LexA, the target here, is the repressor of the bacterial DNA damage response. This sequence comes from Blautia and may cover only one domain.

Target: MKTEPTKRQMDVYNFIVAYITKNMYSPSVRDICKAIGINSTSAVWVHLEALKRWGLIDYQPAQTRSIVLKGYKLVKE

The binder is a nanobody of 113 residues. Both chains are numbered sequentially, with no antibody numbering scheme.

Starting design: QVQLQESGGGLVQPGGSLRLSCAASGTSFGSLPTGWYRQAPGKERELVASIYSEPMKLYAESVEGRFTISRDNVKNTLYLQMNSLKPEDTAMYYCRDHIYYSWGQGTQVTVSS

Modelled complex:
């Protein structure tokens, strides 16, 4: 039984945190691919879904740059 | 150096409203991400709201529905409309530019009866 995210999941999460902290907006899936060295966007989506299940992020699959850290909401105005 | 000037803070009662302004010179908010941060005594500075790209805005859950971020590109000014203020909103509020990551002097918001 897993009690914490995998090392790979944490690598993705830490990149997202650093990116948002620096840029004030979400990375794209392509940005994550490049940063983590993952050649497949589908592999990144698997990691994002896992992080969502852990309660660390939320995102909207149909929108680019829609990843938000827990404690924040992305609002269309 | 980029200059940011926050204004509009003050002392208000719980349930009150304030509108913060951040005037920028030396840089343009334009289409770039911009945002408001706050720092309460003894706490770390936290992101309160940001403009990602129109129409997408980001809000801390604690302020979503009460605060509204907006930008006037003609005046090169970022705003934060704060409604239904609570004692926990008491903090020094800062705007931040995306290019130089500069901070202004801040404007104090105090919510107390």
């Amino acid at each position: 039984m897993k009690t914490e995210p995998t090392k790979r999941q944490m690598d993705v999460y830490n990149f997202i945190v650093a990116y948002i902290t620096k840029n004030m907006y979400s990375p794209s899936v392509r940005d994550i691919c490049k940063a983590i060295g993952i050649n497949s966007t589908s592999a990144v989506w698997v990691h994002l879904e896992a992080l969502k299940r852990w309660g660390l992020i939320d995102y909207q699959p149909a929108q680019t740059r829609s990843i938000v850290l827990k404690g924040y909401k992305l609002v269309k105005e | 150096q980029v200059q940011l000037q926050e204004s509009g803070g003050g002392l208000v009662q719980p349930g009150g409203s304030l509108r913060l302004s951040c005037a920028a010179s030396g840089t343009s908010f334009g289409s770039l991400p911009t945002g408001w941060y706050r720092q309460a005594p003894g706490k770390e500075r936290e992101l309160v709201a940001s403009i990602y790209s129109e129409p997408m805005k980001l809000y801390a859950e604690s302020v979503e529905g009460r605060f509204t971020i907006s930008r006037d590109n003609v005046k090169n000014t970022l705003y934060l409309q704060m409604n239904s203020l609570k004692p926990e909103d008491t903090a020094m509020y800062y705007c931040r530019d995306h290019i130089y990551y500069s901070w202004g002097q801040g404007t104090q918001v105090t919510v107390s009866s």

The site on the target comprises a strand, Y72 to V75, its flanking residues, and the loop around M24 at the end of a helix. The nanobody's CDR2 and adjoining framework run alongside the strand, forming backbone hydrogen bonds, while CDR3 reaches target K22.

All structures and effects on binding described here come from computational prediction, not from laboratory measurement. Each mutant is compared with its parent, the best design up to that point.

## Mutant 1: Y52S+P55W+D97L

In CDR2, Y52 rests against target M24, Y25, S26 and L74, and P55 against target K76 and E77. D97, in CDR3, grazes target M24. All told, the mutant is predicted to bind about as well as the parent, which is retained.

The binder shifts: S52 only brushes target T21 and K22, W55 keeps the backbone hydrogen bond to target E77, and L97 makes no lasting contact. Binder M56 moves from target L74 to M24, perhaps compensating for the missing ring.

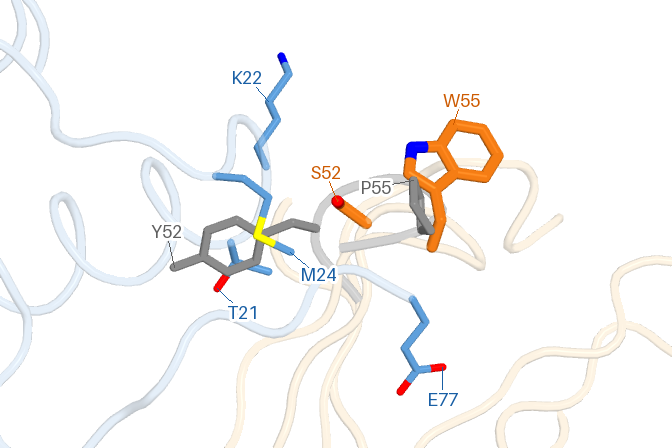
Y52S and P55W near target T21, K22, M24 and E77, with old side chains gray, new ones orange and target residues blue. Here and below, any dashes link polar atoms that lie close in one sampled model; the text counts only contacts that most of the models share.

## Mutant 2: Y52F+L58D+R96N

Y52 loses its hydroxyl, and R96, in CDR3, lightly touches target T21 and M24 before its swap. L58, in CDR2, lies against target V68, Y72 and L74. Applied to this binder, the swaps are predicted to be very detrimental and are dropped.

No reliable pose emerges. Placing a carboxylate in L58's hydrophobic patch is a plausible cause, since burying a charge is costly, but that swap is not isolated.

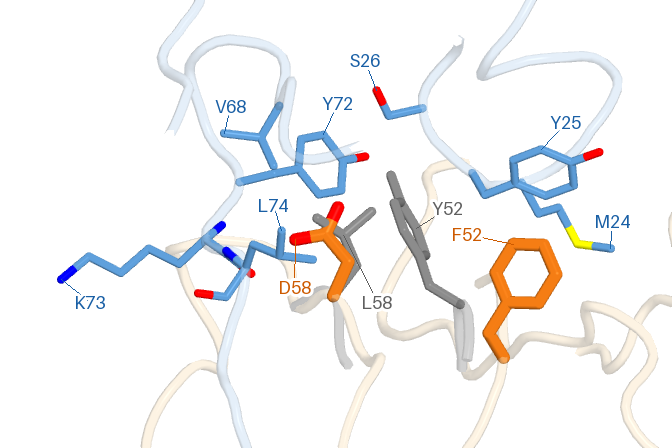
Y52F and L58D with target M24, V68, Y72 and L74.

## Mutant 3: S50F+P55N+K57I

In CDR2, S50 hydrogen-bonds to the backbone of target M24, P55 contacts target K76 and E77, and K57 pairs with the backbone of target V75 while forming a salt bridge to E77. If these swaps go ahead, the parent is expected to remain the better binder, so it stays.

The model cannot place the mutant with confidence. A phenyl ring may crowd the space that serine occupied, though the other swaps could contribute.

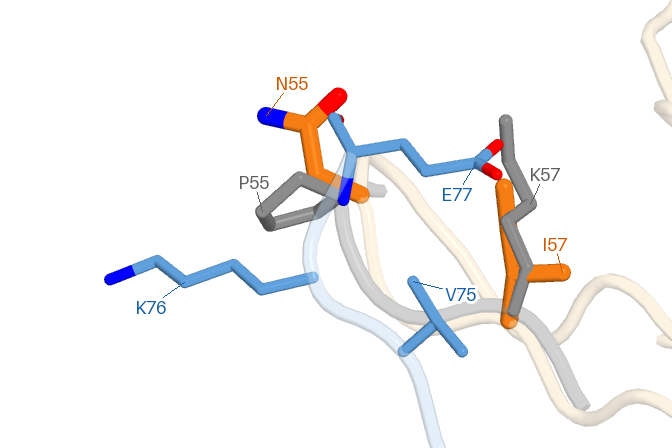
K57I and P55N beside target V75, K76 and E77.

## Mutant 4: M56F+K57L+Y59N

M56 leans on target L74 and K76, next to K57 and its salt bridge. Y59, also in CDR2, pairs with the backbone of target K73, covers V75 and hydrogen-bonds to E77. Overall, the mutant is predicted to bind more weakly and is set aside.

Its pose is uncertain. Changing so much of the segment that follows the target strand may disturb the pairing.

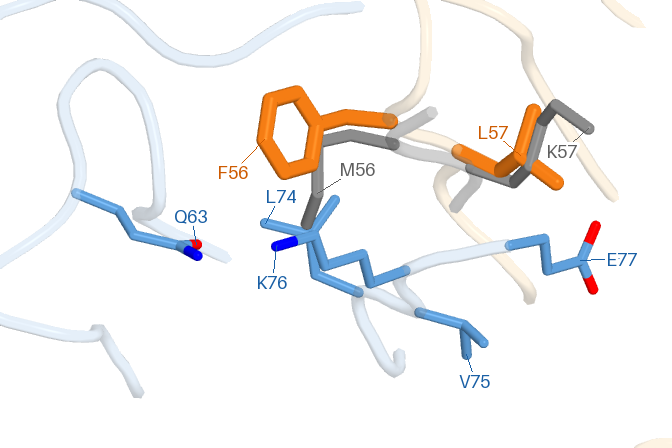
M56F and K57L alongside target L74, V75, K76 and E77.

## Mutant 5: H98F

H98, in CDR3, makes only glancing contact with target N23 and M24. On this parent, H98F is predicted to be neutral for binding and is not kept.

The pose shifts, bringing binder Y52 onto target T21 and binder M56 onto target M24. F98 itself just skims target T21, so it probably buries too little surface to help.

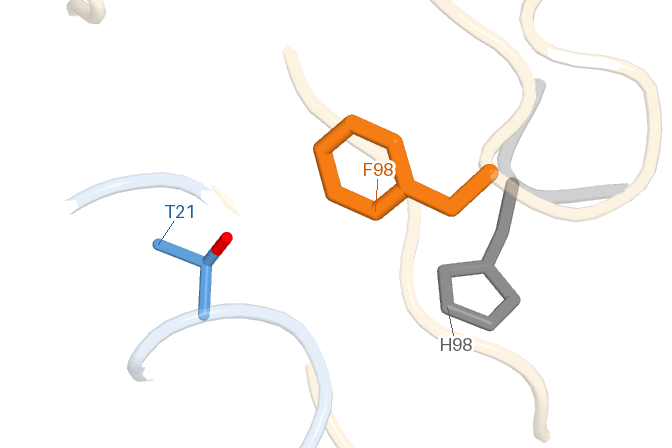
H98F next to target T21.

## Mutant 6: K57S+L58Q+Y101F

K57 carries the salt bridge to target E77, L58 fills the patch at target V68, Y72 and L74, and Y101, in CDR3, touches target K22. With these swaps made, the parent is expected to be much the better binder and remains in place.

No dependable pose is found. As in mutant 2, a polar group replaces L58, which suggests, without proving, that this position needs a hydrophobic side chain.

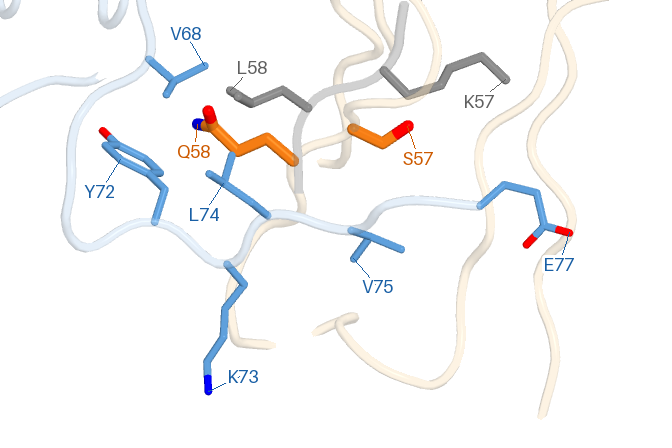
L58Q and K57S with target V68, Y72, L74, V75 and E77.

## Mutant 7: E54N+P55N+M56D

At the tip of CDR2, E54 has no regular partner, P55 meets target K76 and E77, and M56 meets target L74 and K76. All told, the mutant is predicted to bind more strongly and becomes the parent.

N54 now lies against target M24 and N55 against target E77. D56 contacts target K76, whose positive charge may suit it, and hydrogen-bonds to the backbone of E77. The binder also shifts toward the helix: L47 and Y52 reach target T21, and Y52 hydrogen-bonds to the backbone of target I20. The gain may come from this reseating as much as from any single swap.

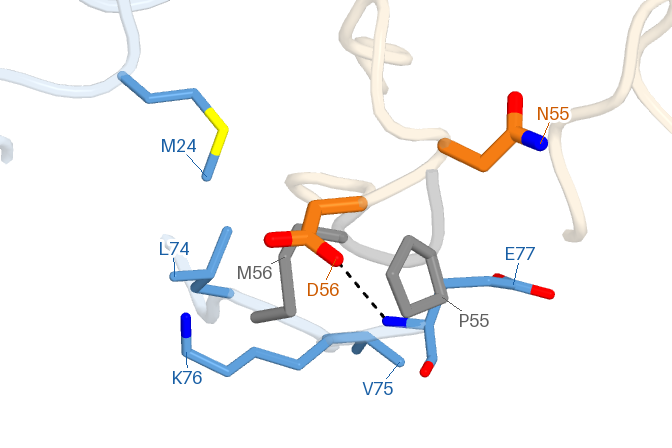
M56D and P55N near target M24, L74, K76 and E77.

## Mutant 8: Y52E+Y101I

Y52 now covers target T21 and M24 and bonds to the backbone of I20. Y101 touches target A18 and bonds to its backbone. Applied together, the swaps are predicted to harm binding severely and are discarded.

The complex cannot be modelled confidently. Both rings and their hydroxyls are gone, and glutamate probably fits poorly against the target's nonpolar methionine.

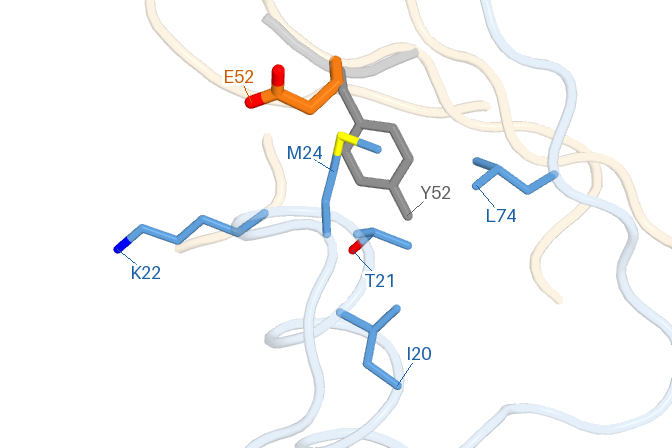
Y52E among target I20, T21, M24 and L74.

## Mutant 9: K57S

K57 still has its backbone hydrogen bond to target V75 and its salt bridge to target E77. If K57S goes ahead, the parent is expected to be outperformed, and the swap is carried forward.

S57 keeps the backbone bond and gives up the salt bridge. An exposed ion pair can be worth little once the costs of shedding water and immobilizing a lysine are paid, although the contacts alone do not explain the gain. The result also makes K57S an unlikely culprit in mutant 6.

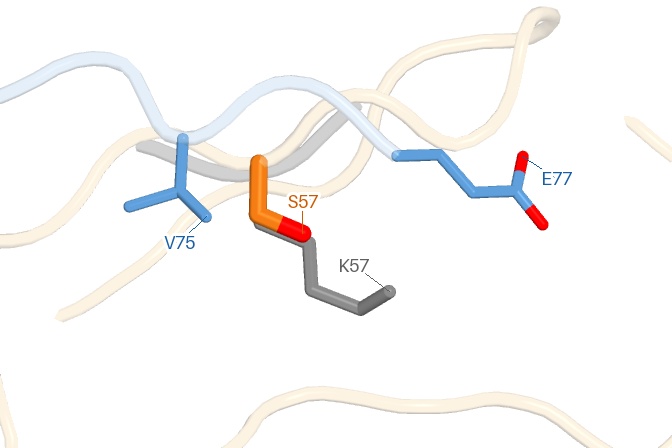
K57S beside target V75 and E77.

## Mutant 10: S50Q+Y52H+Y59L

S50 touches target T21, and Y52 spans target T21, M24 and L74 while bonding to I20. Y59 pairs with target K73 and covers V75. Taken as a whole, the mutant is predicted to bind far more weakly and is dropped.

Q50 and L59 preserve their predecessors' contacts, but H52 retains only target M24. Binder L47 leaves target V17 and T21, and binder N54 leaves target M24. The smaller ring at 52 may be unable to bridge helix and strand, though the swaps are not separated.

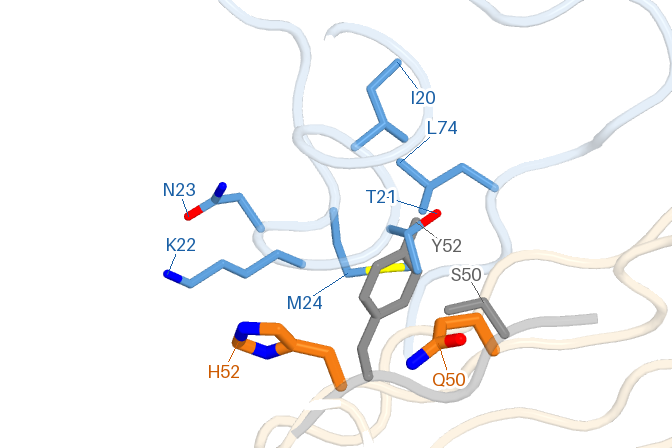
Y52H and S50Q with target I20, T21, M24 and L74.

## Mutant 11: D56N+Y59H+H98K

D56 engages target K76 and the backbone of E77, and Y59 engages target K73 and V75. H98 now rests on target T21 and K22, bonding to the backbone of T21. In this binder, the combination is predicted to be detrimental and is not adopted.

N56 and H59 keep the old contacts, whereas K98 holds only target K22. Binder L58 loses target L74, and binder I99 and Y101 lose contacts with the helix. Adding a positive charge near one target lysine and removing a negative charge near another could both contribute.

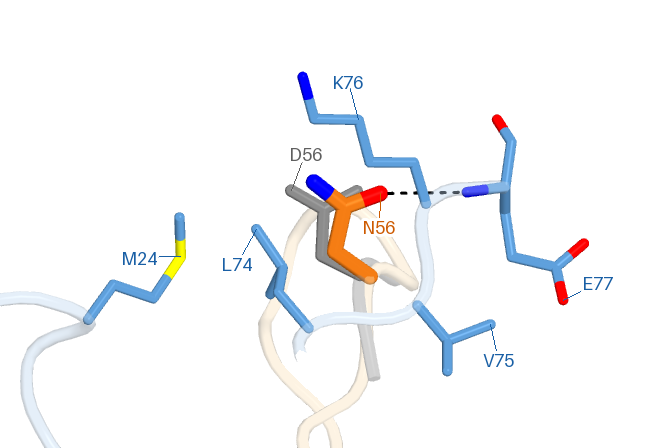
D56N near target L74, K76 and E77.

## Mutant 12: Y52D

This swap acts alone on the tyrosine that contacts target I20, T21, M24 and L74. If Y52D goes ahead, the parent is expected to be the better binder, so tyrosine stays.

D52 reaches only target M24, and binder L47 and N54 lose target T21 and M24, respectively. A short, charged side chain probably cannot replace the ring's broad surface in this pose. Serine was tolerated in mutant 1, but with other swaps and a different parent.

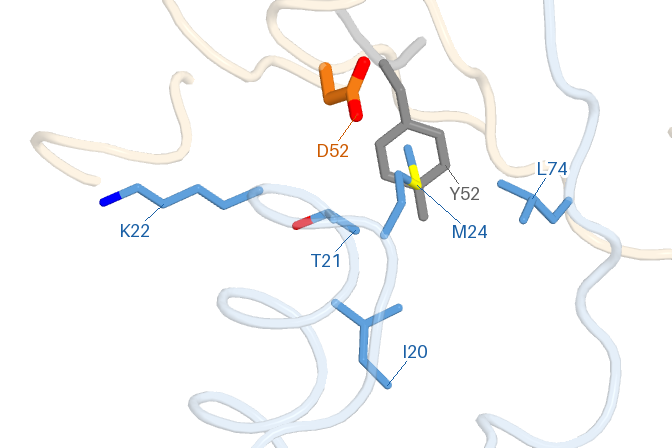
Y52D among target I20, T21, M24 and L74.

## Mutant 13: N54K

N54 sits against target M24. All told, the N54K mutant is predicted to bind more weakly and is set aside.

K54 finds no stable partner. Binder Y52 gains target K22 but loses its bond to I20, and binder D56 loses target K76. Glutamate here also lacked a partner, so a compact, neutral side chain may settle on the methionine more readily than a long, charged one.

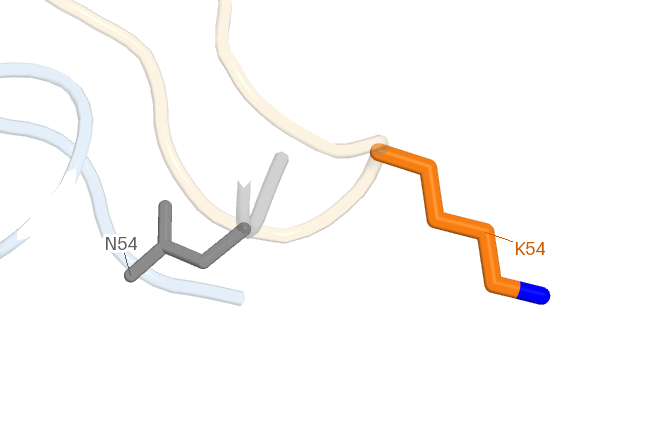
N54K, with no target residue close enough to be drawn.

## Mutant 14: S50R+N55D+S57L

S50 touches target T21, N55 hydrogen-bonds to target E77, and S57 pairs with the backbone of target V75. Applied to this parent, the swaps are predicted to be strongly detrimental and are rejected.

No trustworthy pose results. Arginine may be too bulky at 50, as phenylalanine and glutamine may have been, and D55 could repel target E77.

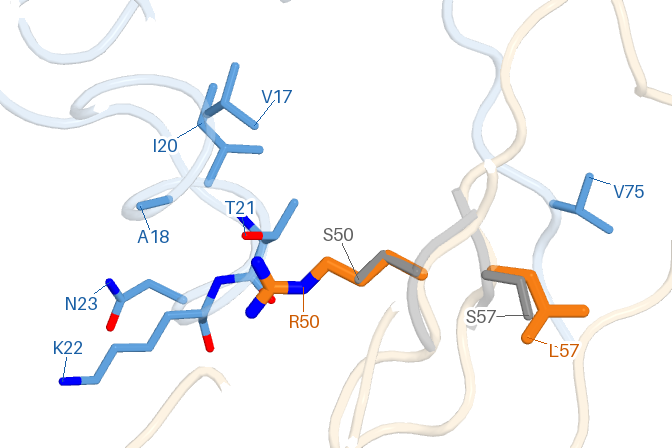
S57L and S50R with target I20, T21, K22 and V75.

## Mutant 15: S57Q+Y59F+R96K

S57 and Y59 pair with the target strand at V75 and K73, while R96 has no persistent contact. With these swaps in place, the parent is expected to be by far the better binder and is retained.

Q57 and F59 maintain the pairing, and K96 grazes target A18. The losses lie elsewhere: binder Y52 releases target I20 and T21, and binder N54 releases target M24. The contacts do not reveal which swap is responsible.

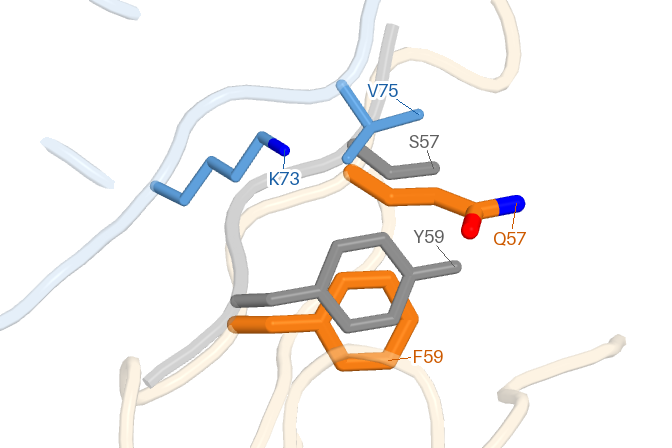
Y59F and S57Q beside target K73 and V75.

## Mutant 16: D56Q

D56 lies against target K76 and hydrogen-bonds to the backbone of target E77. On balance, the D56Q mutant is predicted to bind much more weakly, and aspartate stays.

Q56 still touches target K76, but the hydrogen bond disappears. Binder N54, N55 and L47 lose target M24, E77 and V17, respectively. Asparagine kept the bond in mutant 11, so side-chain length probably governs it, and the lost charge may add to the penalty.

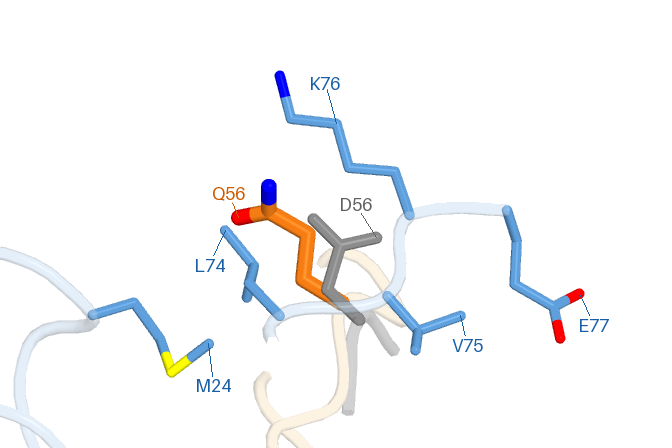
D56Q near target M24, K76 and E77.

## Mutant 17: S28T+H98F

S28, in CDR1, makes no consistent contact. H98 rests on target T21 and K22 and bonds to the backbone of T21. Applied to this binder, the pair is predicted to be beneficial, and the mutant becomes the parent.

T28 stays off the interface, while F98 spreads over target A18, T21 and K22, and binder P33 gains target T21. The hydrogen bonds from binder positions 52, 98 and 101 to the helix are lost, suggesting that nonpolar packing can outweigh them. H98F was neutral in mutant 5, so its value may depend on the reseated pose, although S28T cannot be excluded.

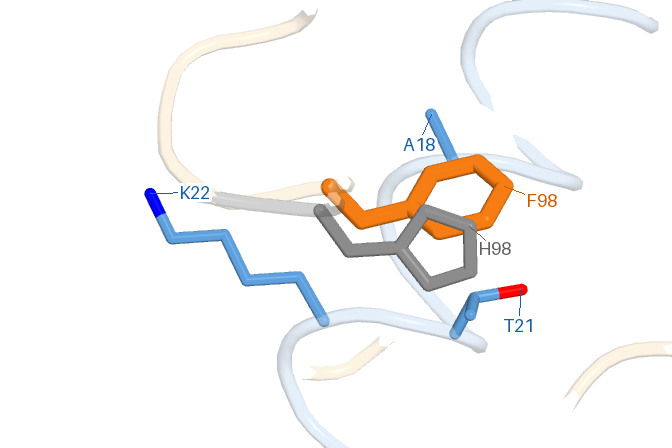
H98F against target A18, T21 and K22.

## Mutant 18: T34M+N55G+I99E

T34, in CDR1, has no steady partner. N55 touches target E77, and I99, in CDR3, touches target K22. If these swaps go ahead, the parent is expected to be surpassed, so they are kept.

M34 remains off the interface, G55 only brushes target E77, and E99 only brushes target K22. The contacts do not account for the gain. Glycine might ease the CDR2 turn, or glutamate might attract the target lysine from a distance.

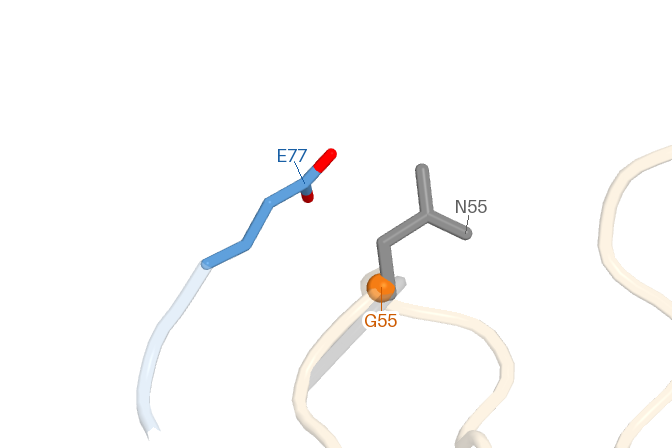
N55G next to target E77.

## The resulting design

Mutant 18 is the best design overall. It differs from the start by S28T+T34M+E54N+P55G+M56D+K57S+H98F+I99E, has a confidently modelled interface, and is predicted to bind far more strongly.

Final design: QVQLQESGGGLVQPGGSLRLSCAASGTTFGSLPMGWYRQAPGKERELVASIYSNGDSLYAESVEGRFTISRDNVKNTLYLQMNSLKPEDTAMYYCRDFEYYSWGQGTQVTVSS

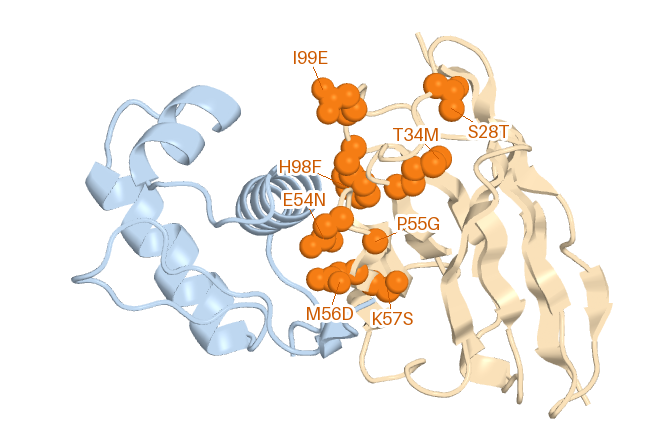
The whole final complex, with the target pale blue, the binder pale orange and side chains that differ from the start as orange spheres.

The predictions favor a binder that follows the target's strand while covering the neighboring helix. Binder S57, Y59 and E61 pair through their backbones with target V75, K73 and G71, and serine at 57 is preferred to a salt-bridging lysine. Hydrophobic L47 and L58 cover target Y72, reaching V17 and L74, respectively. On the helix, the favored arrangement has tyrosine at binder position 52 bridging target T21 and M24 to L74, and phenylalanine at 98 lying over target A18, T21 and K22. The CDR2 tip does best with short side chains: asparagine at 54 against target M24, glycine tolerated at 55, and aspartate at 56 beside target K76 and the backbone of E77.

In this pose, the predictions argue against aspartate at 52, lysine at 54 and glutamine at 56, each tested alone. Bulky residues at 50 and polar ones at 58 also look worth avoiding, though that evidence comes only from combined swaps.